Researcher: The target is an FkbM family methyltransferase from Campylobacter hyointestinalis.

Target sequence: MFSYSIDELIGKYNFDIPNYIKIDVDNIEHKIIYGANKTLDSNAVKSIFVELDEKEENTSKVINFLSKKGFVLVEKSHSDMIENGNYKTQFNYIFAR

Starting minibinder: MSYLRVRGDARVLEITPRGHYAFRHDEDDPDRLRIVAVDDDGRVAPIRVSPGSVFEFAIDDRNRLHIVDRDGRETVVDLSEALRRARIR

Structure prediction before any mutation:
Amino acid sequence: MFSYSIDELIGKYNFDIPNYIKIDVDNIEHKIIYGANKTLDSNAVKSIFVELDEKEENTSKVINFLSKKGFVLVEKSHSDMIENGNYKTQFNYIFAR
Amino acid sequence: MSYLRVRGDARVLEITPRGHYAFRHDEDDPDRLRIVAVDDDGRVAPIRVSPGSVFEFAIDDRNRLHIVDRDGRETVVDLSEALRRARIR
């Protein structure tokens, strides 16, 4: 489990505020996005790429959180079409402002 | 594996289960990219590649960074190896 939030990376380690954030984690995307609350207030952040599972309760909450930050969904595509013979409910979301 | 296209002076942060990876073009040479990998201990593993000012990138399931420049040339960087070498020092 990664121990640093995005806000901690920016504030504590003096990372440059990114223009693009790509989140490629399993089942904790909401925690990563919420941990960027302060960073996402910066006009420098233009786009967020994240894989979300539409079956998950947290997905709608994450989308709403990003909408309140001024992001809009600009692309939604399947991350994988078929695994074990079943369609996946996981989609790649690209948000932008 | 999903590629993200990056242009100009973009600053990219990618969050994975294995680490945070920050990308930005070098101040002295906009065709060069500085990559900073940060692990749980805050150790930094700097990596330099020269993909040009427009490139696509993705990190695969073996924690390898794939960078494709505008000419289609691919560079592959083993991020786990870079972090491990930095931790030993």

Modeller: Every effect described here comes from scoring the interface of a computed structure, not from measurement.

Researcher: What does P17->M do? This binder loop proline rests against target V25.

Modeller: It is predicted to be strongly deleterious, with no reliable bound arrangement. Proline's ring may hold the loop in a shape that flexible methionine cannot maintain.

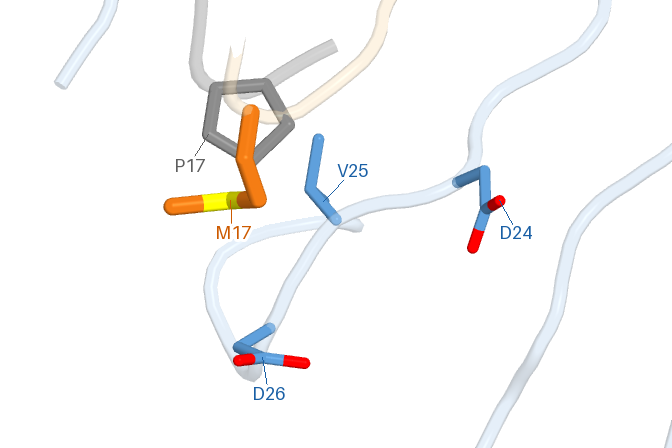
P17->M near target D24, V25 and D26, with the old side chain gray, the new one orange and target residues blue. Throughout, dashed lines are the polar contacts of just the one model drawn; the discussion ignores those that don't recur across predictions.

Researcher: And L13->W? This leucine, in the binder's first strand, touches target I6 and P18, while its backbone pairs with target Y20 and K22.

Modeller: That variant is less likely to bind, by the model. Tryptophan keeps those contacts and adds target L9, I10 and F15, but binder S2 trades its backbone hydrogen bond to target K22 for a bond to target S77. The bulky ring may shift how the binder sits.

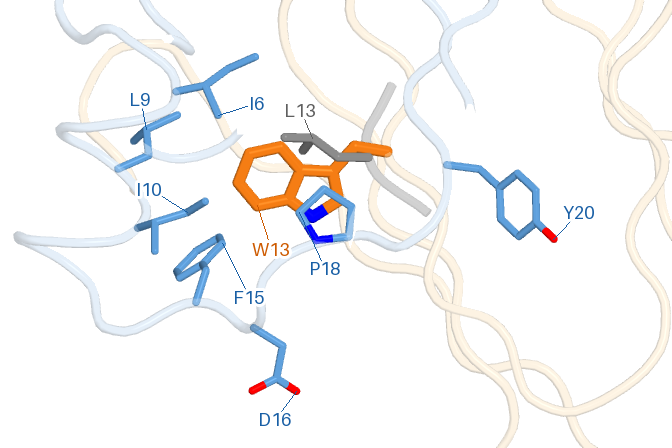
L13->W among target I6, L9, I10, F15 and P18.

Researcher: What about I15->R? Further along that strand, the isoleucine contacts target I6 and I32 and makes backbone hydrogen bonds with target K22 and D24.

Modeller: By the model, binding is far less likely, and no placement is trustworthy. Arginine's charge probably suits the hydrophobic isoleucines poorly.

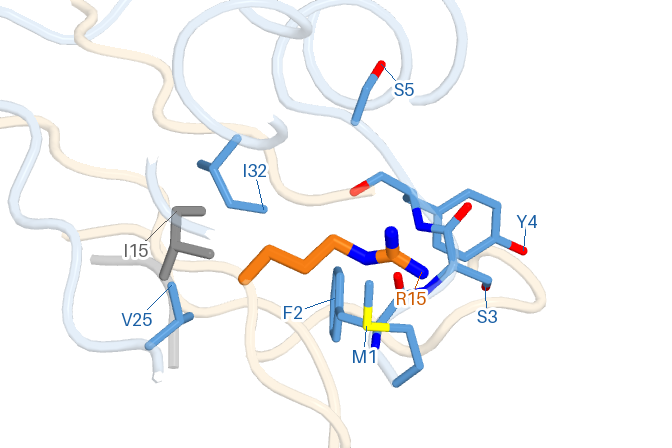
I15->R overlaid on the lead's pose, near target F2, Y4, V25 and I32.

Researcher: Suppose L13->D replaces the leucine beside target I6 and P18.

Modeller: The predicted effect is severely deleterious, leaving the binding mode uncertain. Burying a carboxylate there would likely cost it water without supplying a partner.

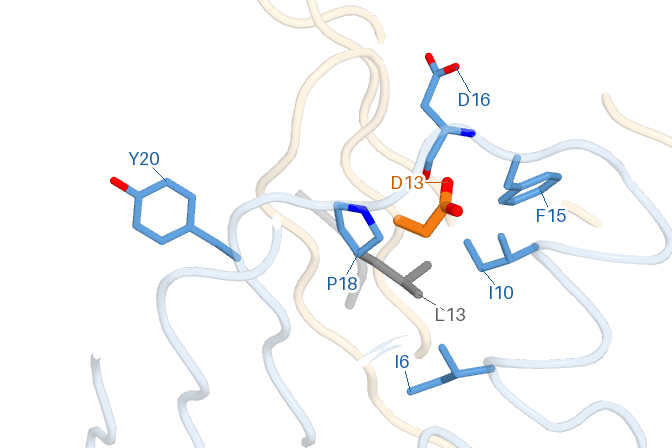
L13->D overlaid on the lead's pose, near target I6, F15 and P18.

Researcher: How does I15->D fare, at the contact with target I6 and I32?

Modeller: It is much less likely to bind, by the model, and finds no dependable pose. With both charges disfavored, this site appears to need a nonpolar side chain.

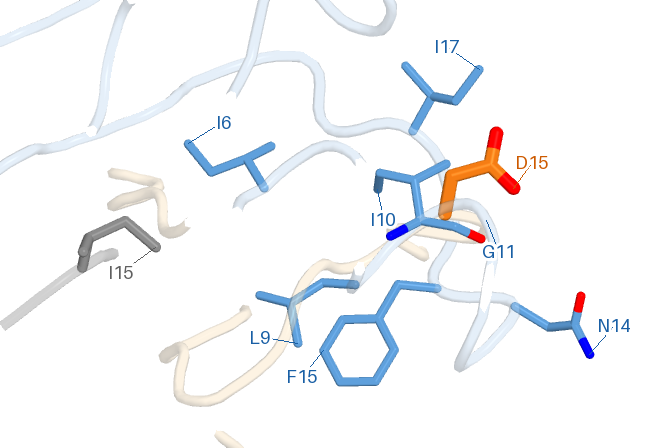
I15->D overlaid on the lead's pose, near target I6, L9, I10 and F15.

Researcher: What if L13->K changes the residue facing target I6 and P18?

Modeller: This mutation is predicted to be highly deleterious, and the complex is poorly defined. Lysine's hydrocarbon stem presumably cannot compensate for its charged tip.

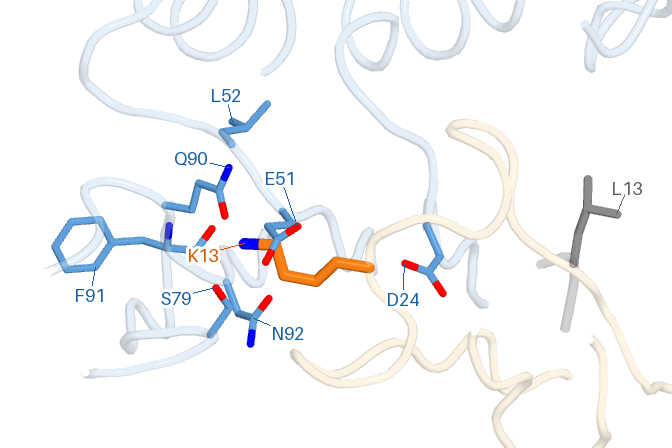
L13->K overlaid on the lead's pose, with target D24, E51 and N92.

Researcher: E81->A lies in the binder's helix, where the glutamate has no stable target contact. What happens?

Modeller: It is predicted to be beneficial, and becomes the current lead. The alanine makes no steady contact either, but binder L13 gains target L9, binder I15 gains target F2, and binder D40 swaps packing on target F2 for a backbone hydrogen bond to target S3. The effect seems indirect, perhaps because alanine favors a helix.

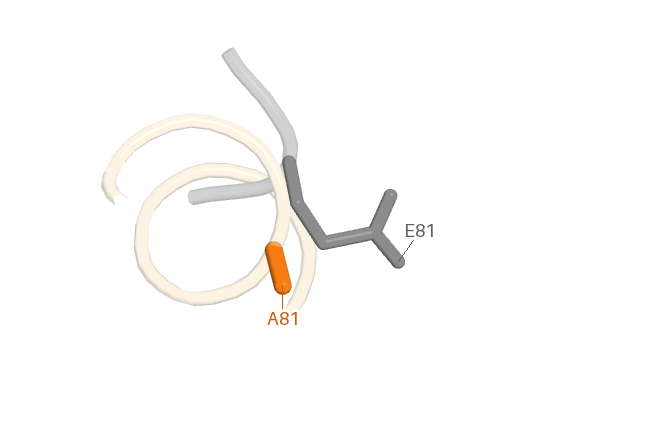
E81->A, with no target residue close enough to draw.

Researcher: And I15->W, where the isoleucine now meets target F2, I6 and I32?

Modeller: By the model, it is far less likely to bind than the current lead. Tryptophan adds target Y4, S5, L9 and I23, while binder H20 loses target L9. The ring probably crowds a site suited to something smaller.

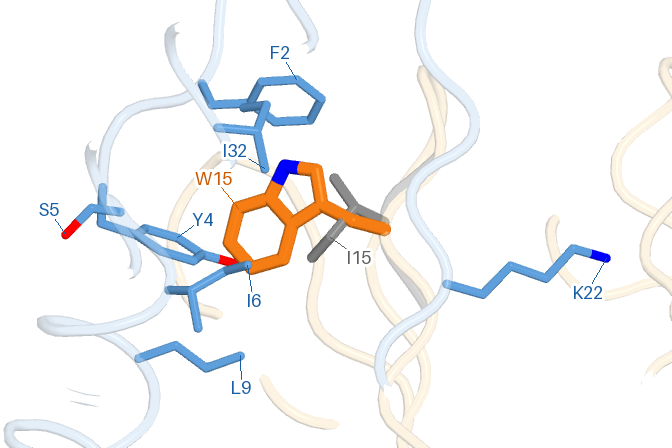
I15->W among target F2, Y4, I6, L9 and I32.

Researcher: What does L13->R do to the leucine's contact with target I6, L9 and P18?

Modeller: It is predicted to be very deleterious, with no credible docking. Like aspartate and lysine, arginine likely brings charge where the target offers hydrocarbon.

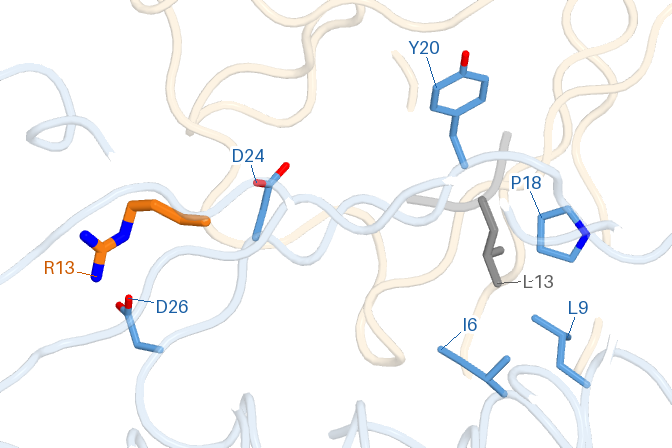
L13->R overlaid on the lead's pose, near target I6, L9 and P18.

Researcher: How about S2->D? This binder loop serine touches target F49 and hydrogen bonds to target N92 and, through its backbone, K22.

Modeller: Binding becomes less likely, by the model. Aspartate retains all three interactions, so the contacts do not explain the decline.

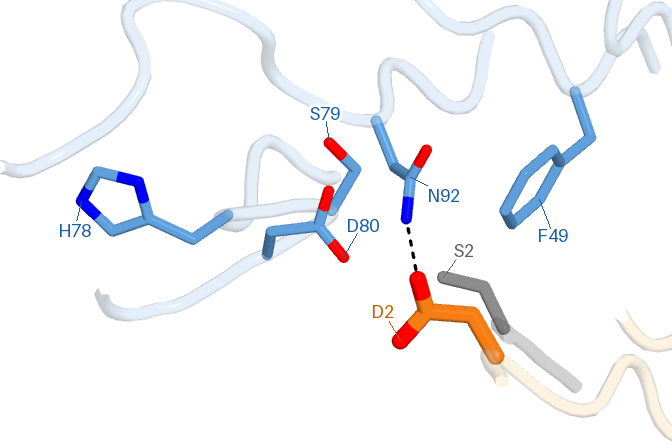
S2->D near target F49, D80 and N92.

Researcher: What about I15->V/D40->L? The isoleucine contacts target F2, I6 and I32, and the loop aspartate has a backbone hydrogen bond to target S3.

Modeller: Together they are predicted to be beneficial, and join E81->A in the current lead. Valine preserves isoleucine's contacts. Leucine packs against target F2 and extends the backbone bonding to target S3, though binder L13 loses target L9. A nonpolar neighbor plausibly suits the phenylalanine, but neither mutation can be credited alone.

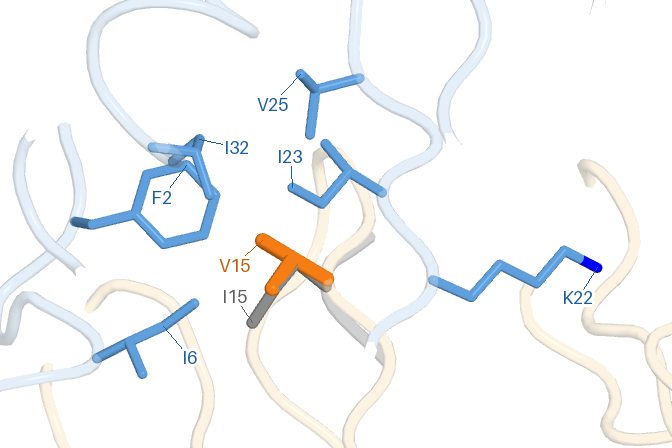
I15->V among target F2, I6, V25 and I32.

Researcher: And E14->M/A22->W? The binder's glutamate forms a salt bridge with target K22 while lying near the like-charged target D24. The alanine, in the second strand, touches target F15.

Modeller: The pair is predicted to be deleterious. Methionine only grazes target K22, tryptophan spreads over target L9, I10 and F15, and binder V15 moves from target I6 to I23. The lost salt bridge, the added bulk or both could be responsible.

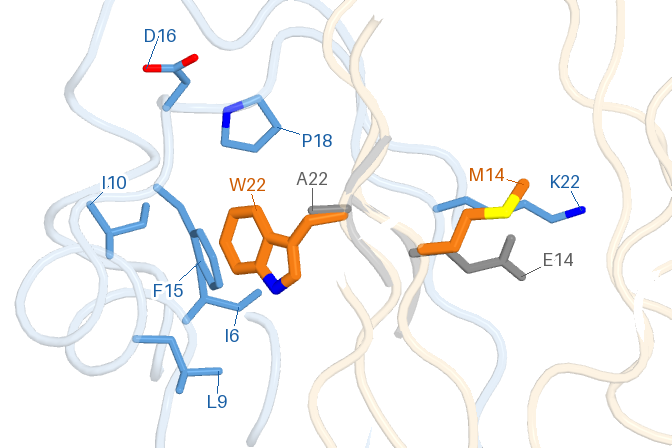
E14->M/A22->W with target L9, I10, F15 and K22.

Researcher: Consider L13->V/G42->N. The leucine sits against target I6 and P18, and the glycine, in the binder's fourth strand, bonds through its backbone to target S3.

Modeller: This variant is much less likely to bind, by the model. Valine keeps leucine's partners, but asparagine has no lasting contact, and binder L40 loses target F2 and a hydrogen bond to target S3. Replacing glycine may distort the adjoining loop, although the shorter valine could also contribute.

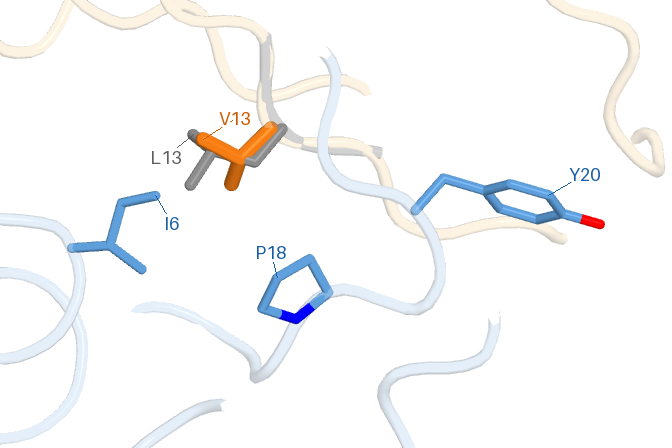
L13->V beside target I6, P18 and Y20.

Researcher: What follows from V15->I/D41->Y? The valine contacts target F2, I6 and I32, while the loop aspartate just brushes target S3.

Modeller: The predicted effect is deleterious. Tyrosine finds no steady partner, and binder positions 15, 20 and 40 all lose target F2, although binder L13 gains target L9 and F15. Uncovering F2 may be the cost, but the two mutations cannot be separated.

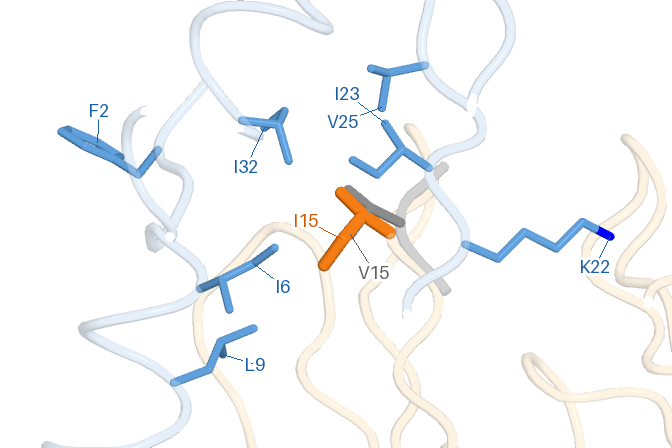
V15->I near target F2, I6, V25 and I32.

Researcher: And V15->W alone, at that contact with target F2, I6 and I32?

Modeller: By the model, binding is far less likely. Tryptophan hydrogen bonds to the backbone of target Y4 and reaches target V25 and I28, but it loses target F2, as do binder H20 and L40. Again the ring seems too large.

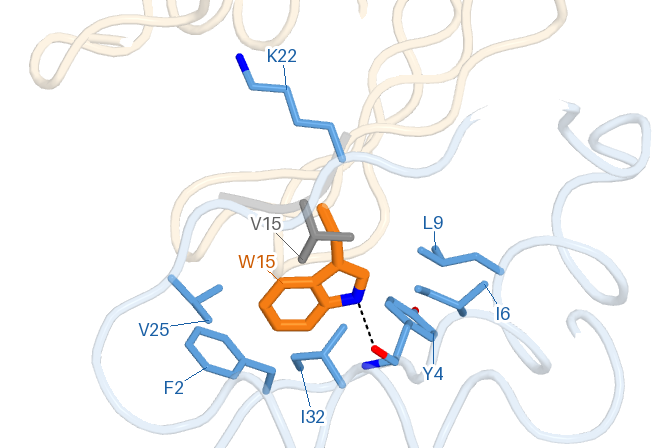
V15->W among target F2, Y4, I6, V25 and I32.

Researcher: What about L13->K/V36->I? The leucine meets target I6 and P18, and the valine, in the binder's third strand, touches target F15.

Modeller: The combination is predicted to be strongly deleterious, with no convincing bound structure. Lysine alone did the same earlier, so it is the likely cause, and little can be said about the isoleucine.

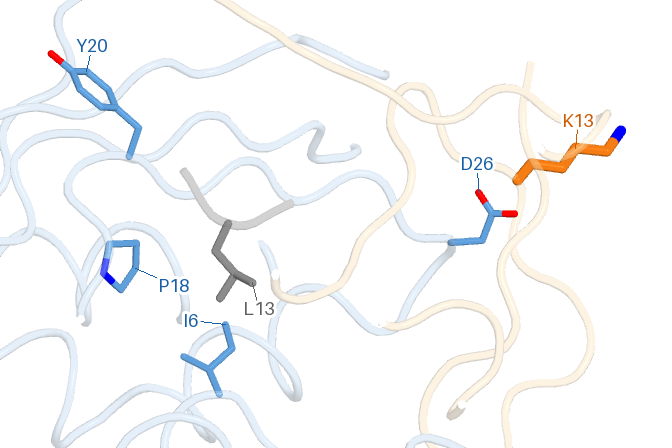
L13->K overlaid on the lead's pose, near target I6, P18 and Y20.

Researcher: How does Y3->W do? This binder loop tyrosine makes only glancing contact with target K22.

Modeller: It is more likely to bind, by the model, and is carried into the current lead. Tryptophan also only skims target K22, while binder H20 gains a hydrogen bond to the backbone of target Y4. The local contacts offer no clear explanation.

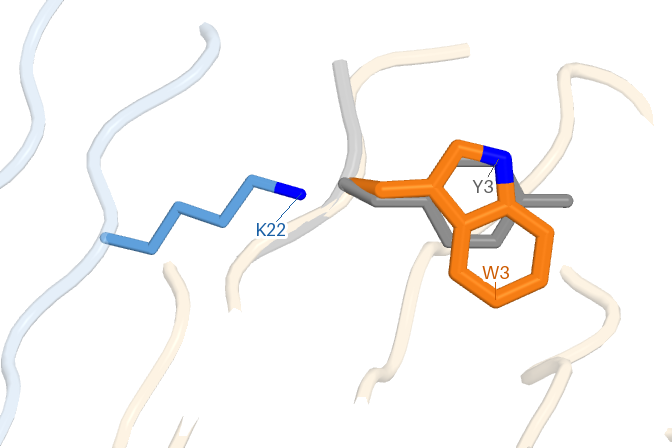
Y3->W beside target K22.

Researcher: And R7->I, where the binder's loop arginine lightly touches target Y20?

Modeller: That mutation is predicted to be deleterious, so the current lead stands. Isoleucine touches target Y20 just as lightly, leaving the loss unexplained.

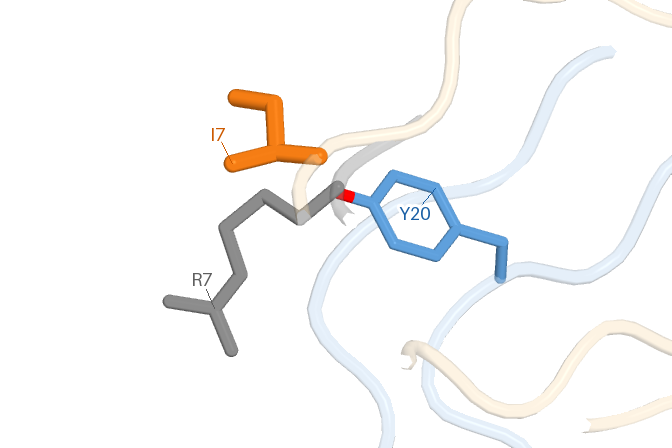
R7->I beside target Y20.

Researcher: Which design is best overall?

Modeller: The one carrying Y3->W/I15->V/D40->L/E81->A. By the model, it is far more likely to bind than the starting design, and its interface is predicted with confidence.

Final sequence: MSWLRVRGDARVLEVTPRGHYAFRHDEDDPDRLRIVAVDLDGRVAPIRVSPGSVFEFAIDDRNRLHIVDRDGRETVVDLSAALRRARIR

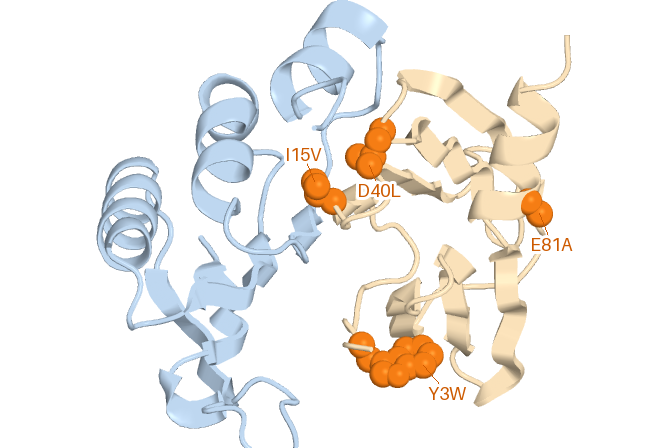
The whole final complex, with the target pale blue, the binder pale orange and side chains that differ from the start as orange spheres.

Researcher: What does this target want from a binder?

Modeller: The predictions favor a strand, binder residues 11 to 15, whose backbone pairs with target N19, Y20, K22 and D24. Its inward side chains should be aliphatic and modest in size: leucine at 13 against target I6 and P18, and valine or isoleucine at 15 against target F2, I6 and I32. Charges and tryptophan are disfavored at both, even when tryptophan makes more contacts.

Around that strand, the predictions favor keeping binder P17, S2 and R7. The best design also covers target F2 with binder H20 and L40, bonds to target S3 through the backbones of binder L40 and G42, and lays binder A22, V36 and V38 against target F15. Salt bridges join binder E14 to target K22 and binder R24 to target D16. These supporting positions are less certain, since none was changed alone. Away from the core, the model prefers W3 and A81 in the binder, apparently through indirect effects.